The site on this DUF4183 domain-containing protein poses a problem of mixed chemistry. Its strands and loops display aliphatic and aromatic side chains among asparagine, glutamine, threonine and exposed backbone groups. A binder has to cover the greasy patches while offering hydrogen bonds to the polar groups it shields from water.

Target sequence: MRKSRFIQNGINYAPLLPPKGCQNIYPYLTPEKTTSILKTSTYQYVAFSDGLKRMFTNGDGSNEYSTSGIFSPDNVSYMNLFINAMLQPPFLYSVREGVLTLTSSDIPPAGTPIILQFVIIHQE

Starting minibinder, 63 residues: GRYFQKLGTFKIPAADGSYTIRRLYVEYEKDDPEANLLQEITYYDKDDNELYTLYVDTLVKLQ

Structure prediction before any mutation:
């Protein structure tokens, strides 16, 4: 069963949490202590907007700042797009292997950093 | 058993010197290929003032 969650600083979960500022009475609060560490890999594709284009390919990436090209979403656990440090909701862009396409109405100003981060979390 | 693991802390810059700090965690069960990715994303202006925090919790596939 998927657990419901209160979001309070992002590190606190349980199916039934009291509101922030209430006395802490969490009978289910303590997760099991972990002794396992999953292997994880993080990569980033970094490009800088020219103020004009919406489509970014592997060749547009900054070799200085990128650690990868653009992975297919099917080959990673998660990805985030940041434009000028602002997390973009998924409906504002699309990704396929080697291609990032911005679908928002505005084009980022020239020089704006465009950072696509990929996270791969491996099973044990 | 159920496990938590911190994946890392990452700084994401903006052109004007403002930035975001992203903290990532995974919550998973042994032998389950699906896990929850927990993200805390805090935005700072160019003078290092904390502006706000966005919390994201999503289901992801382990590879």
């Amino acid at each position: 069963m998927r657990k419901s969650r209160f979001i309070q600083n992002g590190i606190n979960y349980a199916p039934l949490l009291p509101p922030k500022g209430c006395q802490n009475i969490y009978p289910y609060l303590t997760p099991e202590k972990t002794t396992s560490i999953l292997k994880t890999s993080t990569y980033q594709y970094v490009a800088f907007s020219d103020g004009l284009k919406r489509m970014f390919t592997n060749g547009d990436g900054s070799n200085e700042y990128s650690t990868s090209g653009i992975f297919s979403p099917d080959n990673v656990s998660y990805m985030n797009l940041f434009i000028n440090a602002m997390l973009q909701p998924p409906f504002l862009y699309s990704v396929r292997e080697g291609v990032l396409t911005l679908t928002s109405s505005d084009i980022p100003p020239a020089g704006t950093p465009i950072i696509l981060q990929f996270v791969i979390i491996h099973q044990e | 058993g159920r496990y938590f693991q911190k994946l890392g802390t990452f700084k994401i810059p903006a052109a004007d010197g403002s930035y975001t700090i992203r903290r990532l965690y995974v919550e998973y069960e042994k032998d389950d290929p699906e896990a929850n990715l927990l993200q805390e994303i805090t935005y700072y202006d160019k003078d290092d003032n904390e502006l706000y925090t966005l919390y994201v919790d999503t289901l992801v596939k382990l590879q």

Every structure and binding effect described here is a computer prediction, not a measurement. Each mutant is compared with the parent sequence, meaning the best design so far. Residues belong to the binder unless marked as the target's.

## Mutant 1

P to L at position 13 is predicted to bind worse. In strand 1, P13 rests against target I115. Its compact, rigid ring may suit this spot, but the mutant cannot be placed reliably, so leucine's contacts are unknown.

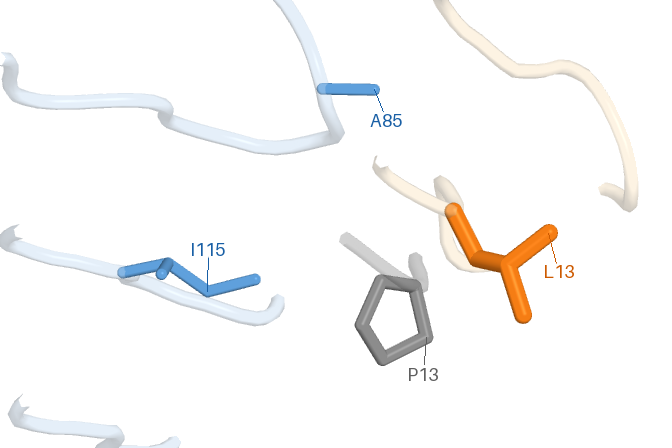
P to L at position 13 near target A85 and I115, with the old side chain gray, the new one orange and target residues blue. In every panel, a dashed line is a polar contact in that particular model; the text counts only contacts that most of the models share.

## Mutant 2

With I to S at position 12, predicted binding is worse. I12, also in strand 1, covers target F82 and A85. No dependable complex emerges with serine, which is probably too small and polar for this hydrophobic patch.

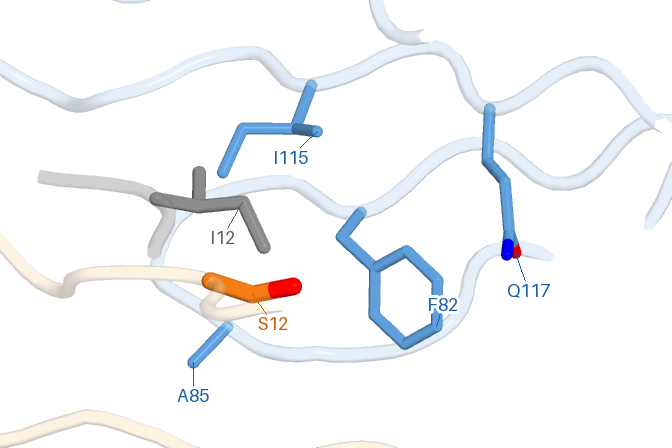
I to S at position 12, with target F82, A85, I115 and Q117.

## Mutant 3

The mutant with Q to V at position 5 is predicted to bind worse. From strand 1, Q5 touches target I37 and L38 and hydrogen-bonds to the latter's backbone. The mutant's placement is uncertain, but a valine side chain cannot supply that bond.

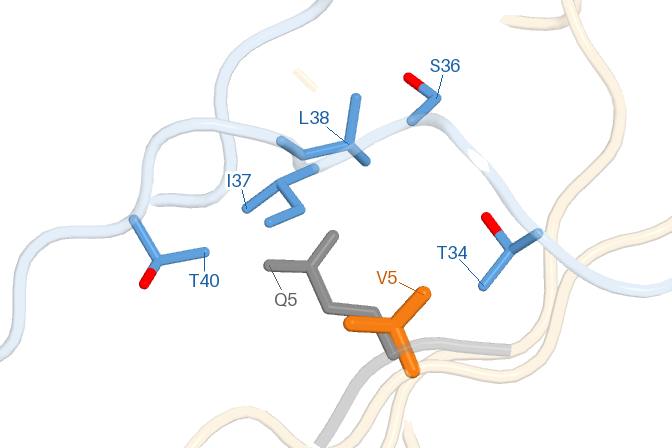
Q to V at position 5, overlaid on the parent's pose near target S36, I37 and L38.

## Mutant 4

Changing Y to I at position 43 worsens predicted binding. Y43, in strand 3, lies against target M86 and hydrogen-bonds to the backbone of target L87. Isoleucine lacks both ring and hydroxyl, a plausible cause, although its own contacts are unresolved.

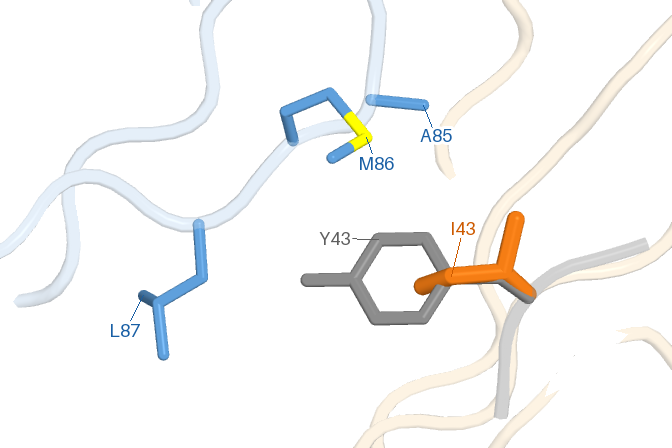
Y to I at position 43, overlaid on the parent's pose near target A85, M86 and L87.

## Mutant 5

Q to N at position 5 is predicted to bind worse. Asparagine keeps the amide but is a carbon shorter, so it may fall short of the backbone of target L38. The modelled complex is too uncertain to confirm this.

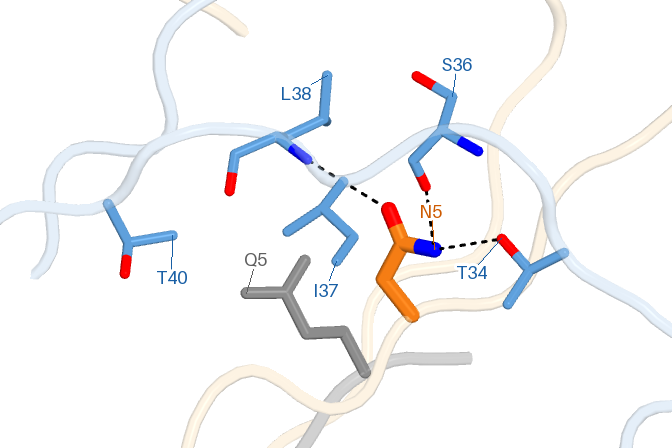
Q to N at position 5, with target S36, I37 and L38.

## Mutant 6

Together, L to I at position 7 and I to L at position 41 are predicted to bind far better. In strand 1, I7 meets target T40 and I121, as leucine does. In strand 3, L41 keeps the contact with target L87 and adds target F82.

The binder shifts: I12 reaches target Q117 and Q63 pairs its backbone with that of target Q123, while Q39 and L62 stop pressing on target Y78 and L38, respectively. Altered branching probably improves the hydrophobic fit, though neither mutation can be credited alone. Both enter the parent sequence.

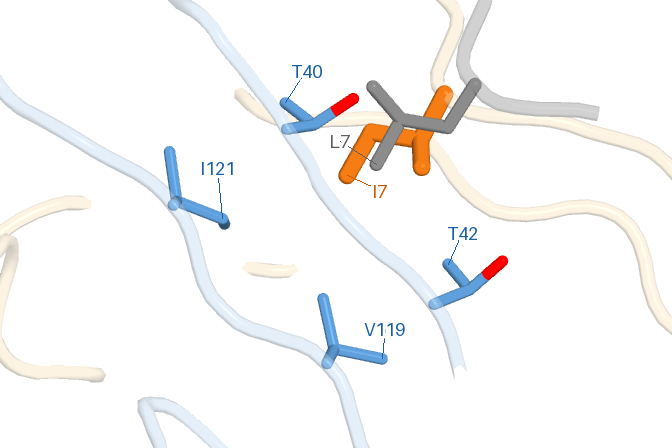
L to I at position 7, with target T40, T42, V119 and I121.

## Mutant 7

Combining Q to F at position 5 with Y to M at position 28 makes predicted binding far worse. Q5 now hydrogen-bonds to target S36 and the backbone of target L38, whose side chain meets the binder's loop residue Y28. The mutant has no trustworthy placement. Losing the amide may matter, but the mutations' effects cannot be separated.

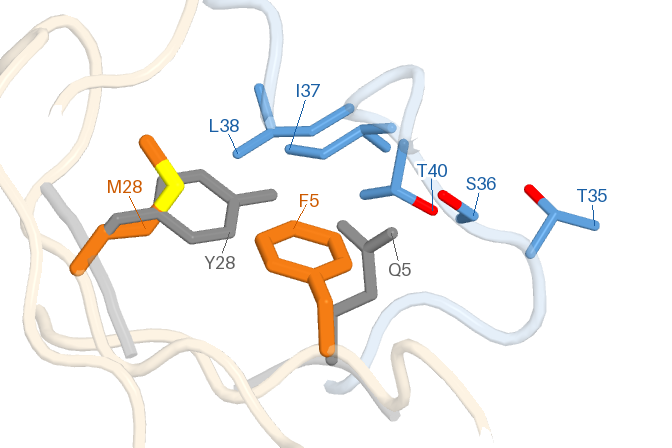
Q to F at position 5 and Y to M at position 28, overlaid on the parent's pose near target S36 and L38.

## Mutant 8

A mutant carrying V to T at position 60 and K to L at position 61 is predicted to bind far worse. In strand 4, V60 sits against target S77 and Y78, and K61's backbone bonds to target S77. The new contacts are unclear. Either a hydroxyl in a packed spot or the lost charge could contribute.

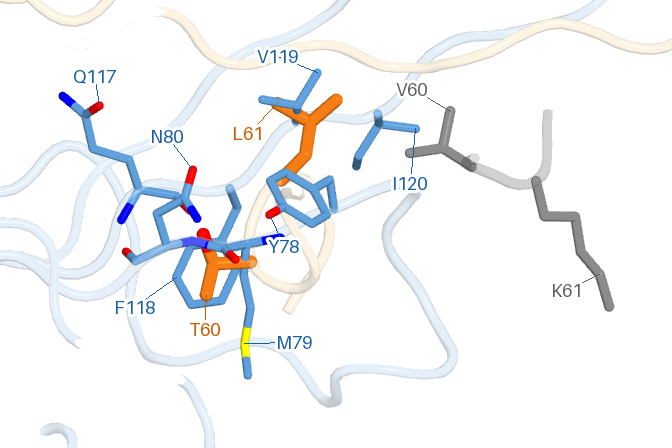
V to T at position 60 and K to L at position 61, overlaid on the parent's pose near target Y78, V119 and I120.

## Mutant 9

In the current parent sequence, Q to V at position 5 is predicted to bind far worse. Valine only grazes target T34 and S36, giving up glutamine's hydrogen bonds and its contact with target L38. V26 picks up that contact, apparently without compensating. Position 5 seems to need both reach and polarity.

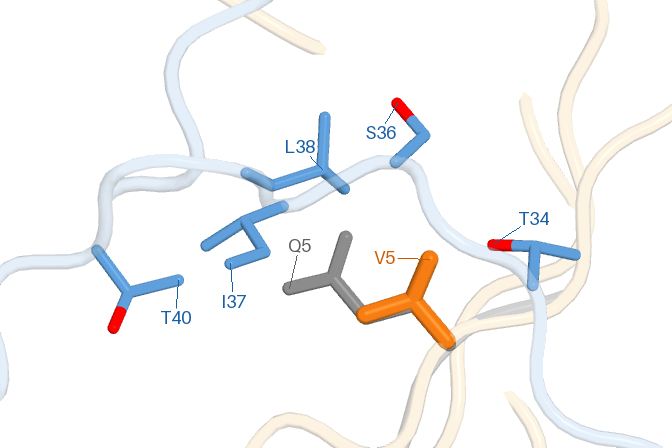
Q to V at position 5, with target T34, S36 and L38.

## Mutant 10

Predicted binding is far worse with T to H at position 20. Like threonine, this strand 2 histidine bonds to the backbone of target A85, and it also leans on target F82 and A85. However, L41 loses target F82, I12 loses target Q117 and V60 loses target S77. The ring may crowd out better packing.

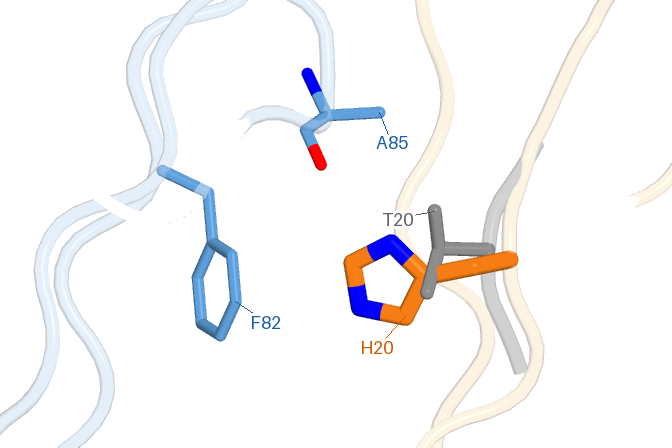
T to H at position 20 near target F82 and A85, with the old binder overlaid on the new pose.

## Mutant 11

L to M at position 62 is predicted to bind far worse. This loop residue retains target I121 and Q123 and gains target L38, while the binder moves and I12 leaves target Q117. Methionine's flexibility may be costly, but the contacts do not explain so large a drop.

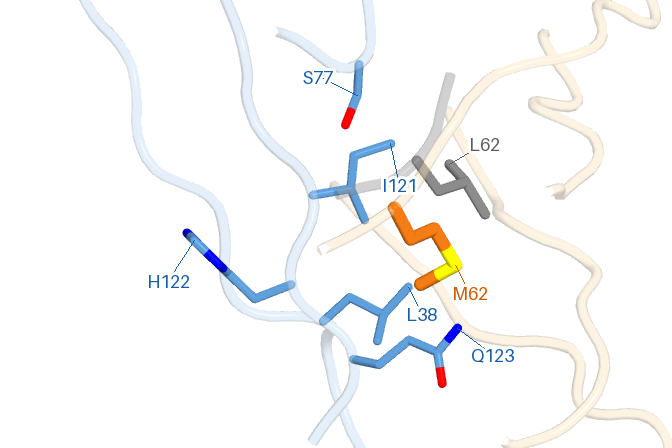
L to M at position 62, with target L38, I121 and Q123.

## Mutant 12

Mutating D to F at position 31 gives far worse predicted binding. D31 lies in a loop with no persistent target contact, and the mutant settles into no reliable arrangement. Contacts offer no explanation, though an exposed aromatic ring could disfavor the loop's shape.

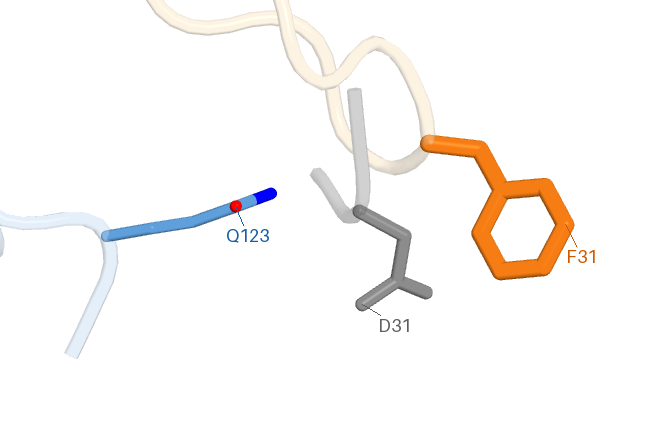
D to F at position 31, overlaid on the parent's pose near target Q123.

## Mutant 13

With I to L at position 7 and L to F at position 37, the design is predicted to bind worse. Position 7 still touches target T40 and I121. In strand 3, F37 keeps leucine's contact with target Y78 and adds target V119 and I121. The cost could come from the reversion, the bulkier ring or both.

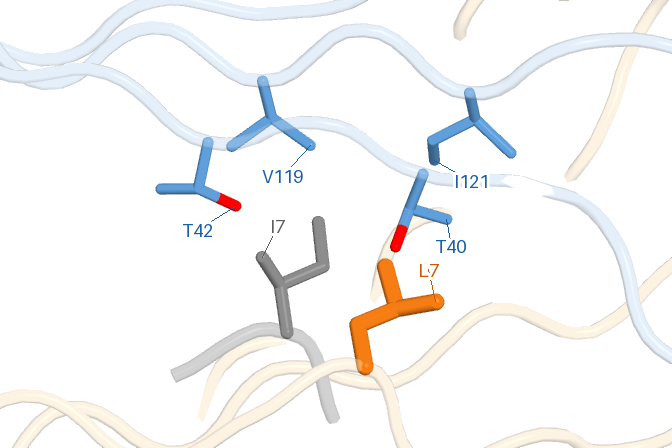
I to L at position 7, with target T40, T42, V119 and I121.

## Mutant 14

L to T at position 59 is predicted to bind better. The binder repositions, but neither residue at this strand 4 site holds a lasting target contact, so contacts leave the gain unexplained. Threonine's polarity and preference for strands may help indirectly. T59 joins the parent sequence.

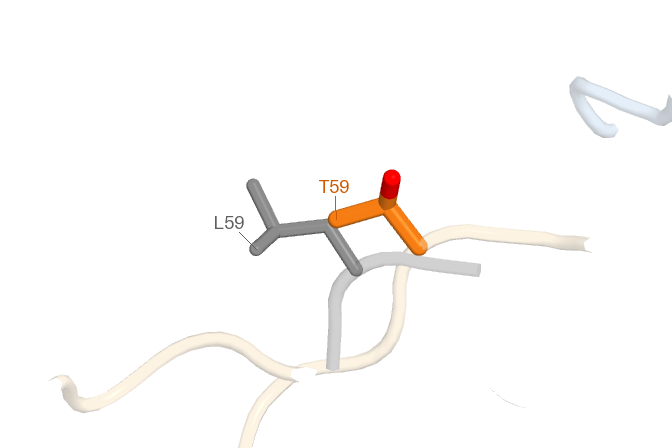
L to T at position 59, with no target residue close enough to draw.

## Mutant 15

For I to M at position 7, the prediction is worse binding. Methionine keeps target T40 and I121 and adds target V119. Elsewhere, F4 meets target P31 and D57 forms a salt bridge with target R2. Isoleucine's stiff, branched shape may be worth more than these additions.

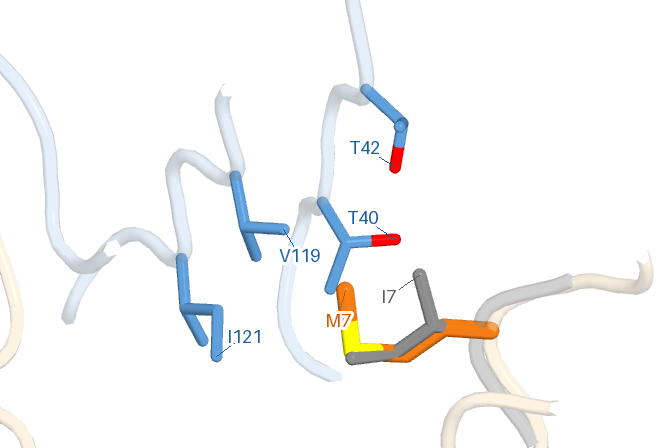
I to M at position 7 near target T40, V119 and I121, with the old binder overlaid on the new pose.

## Mutant 16

The mutant with R to Q at position 22 is predicted to bind better. In strand 2, arginine hydrogen-bonds to target N80 and Q117 and lies against both and target F82. Glutamine keeps only the bond to target Q117. As the binder shifts, Q63 settles against target V76 and I12 leaves target Q117, so that I12 contact appears dispensable. A smaller, neutral amide may be cheaper to bury here than a charge. Q22 is carried forward.

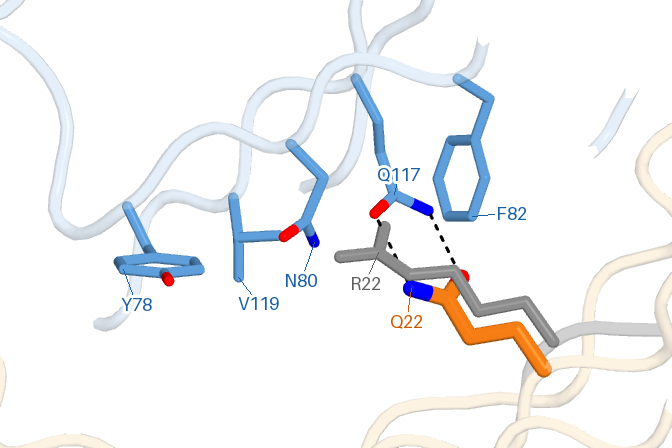
R to Q at position 22, with target N80, F82 and Q117.

## Mutant 17

Pairing Y to E at position 28 with Q to Y at position 39 is predicted to make binding far worse. E28 still touches target L38 but lacks tyrosine's bond to the backbone of target S36. In strand 3, Y39 preserves glutamine's bond to target N80 and adds packing against target Y78 and N80. The binder moves, and Q5 no longer rests on target L38. A charge beside that leucine may be unfavorable, but either mutation could be responsible.

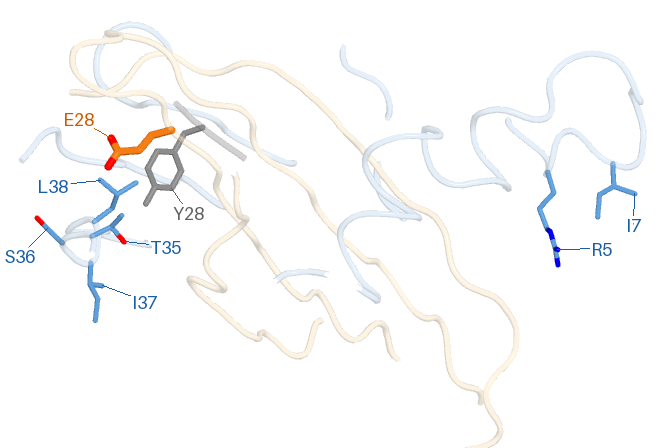
Y to E at position 28, with target S36, I37 and L38.

## What this target wants

The best design overall carries L to I at position 7, R to Q at position 22, I to L at position 41 and L to T at position 59. It is predicted to bind far better than the start, with a confidently modelled interface.

Final sequence: GRYFQKIGTFKIPAADGSYTIQRLYVEYEKDDPEANLLQELTYYDKDDNELYTLYVDTTVKLQ

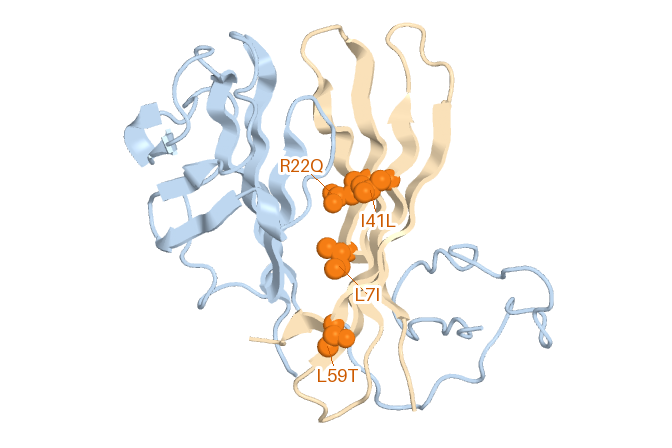
The whole final complex, with the target pale blue, the binder pale orange and side chains that differ from the start as orange spheres.

The predictions favor branched hydrophobic side chains over the target's greasy patches: I7 on target I121, I12 and L41 around target F82, and L62 between target L38 and I121. The evidence for L41 comes only from a paired mutation, as does that for keeping L37 and V60 on target Y78. P13 and Y43 are favored against target I115 and M86, respectively.

Among polar positions, they favor a long amide at 5 and a small hydroxyl side chain at 20, both bonding to target backbone, and neutral glutamine at 22 facing target Q117. K61 and Q63 supply further hydrogen bonds through their backbones. Away from direct contact, polar residues fare better at 31 and 59.

The predictions argue against shortening Q5, making position 12 small and polar, putting a bulky ring at 20, or using methionine at 7 or 62. Extra contacts alone are a poor guide here, since several mutants gain them and are still expected to bind worse.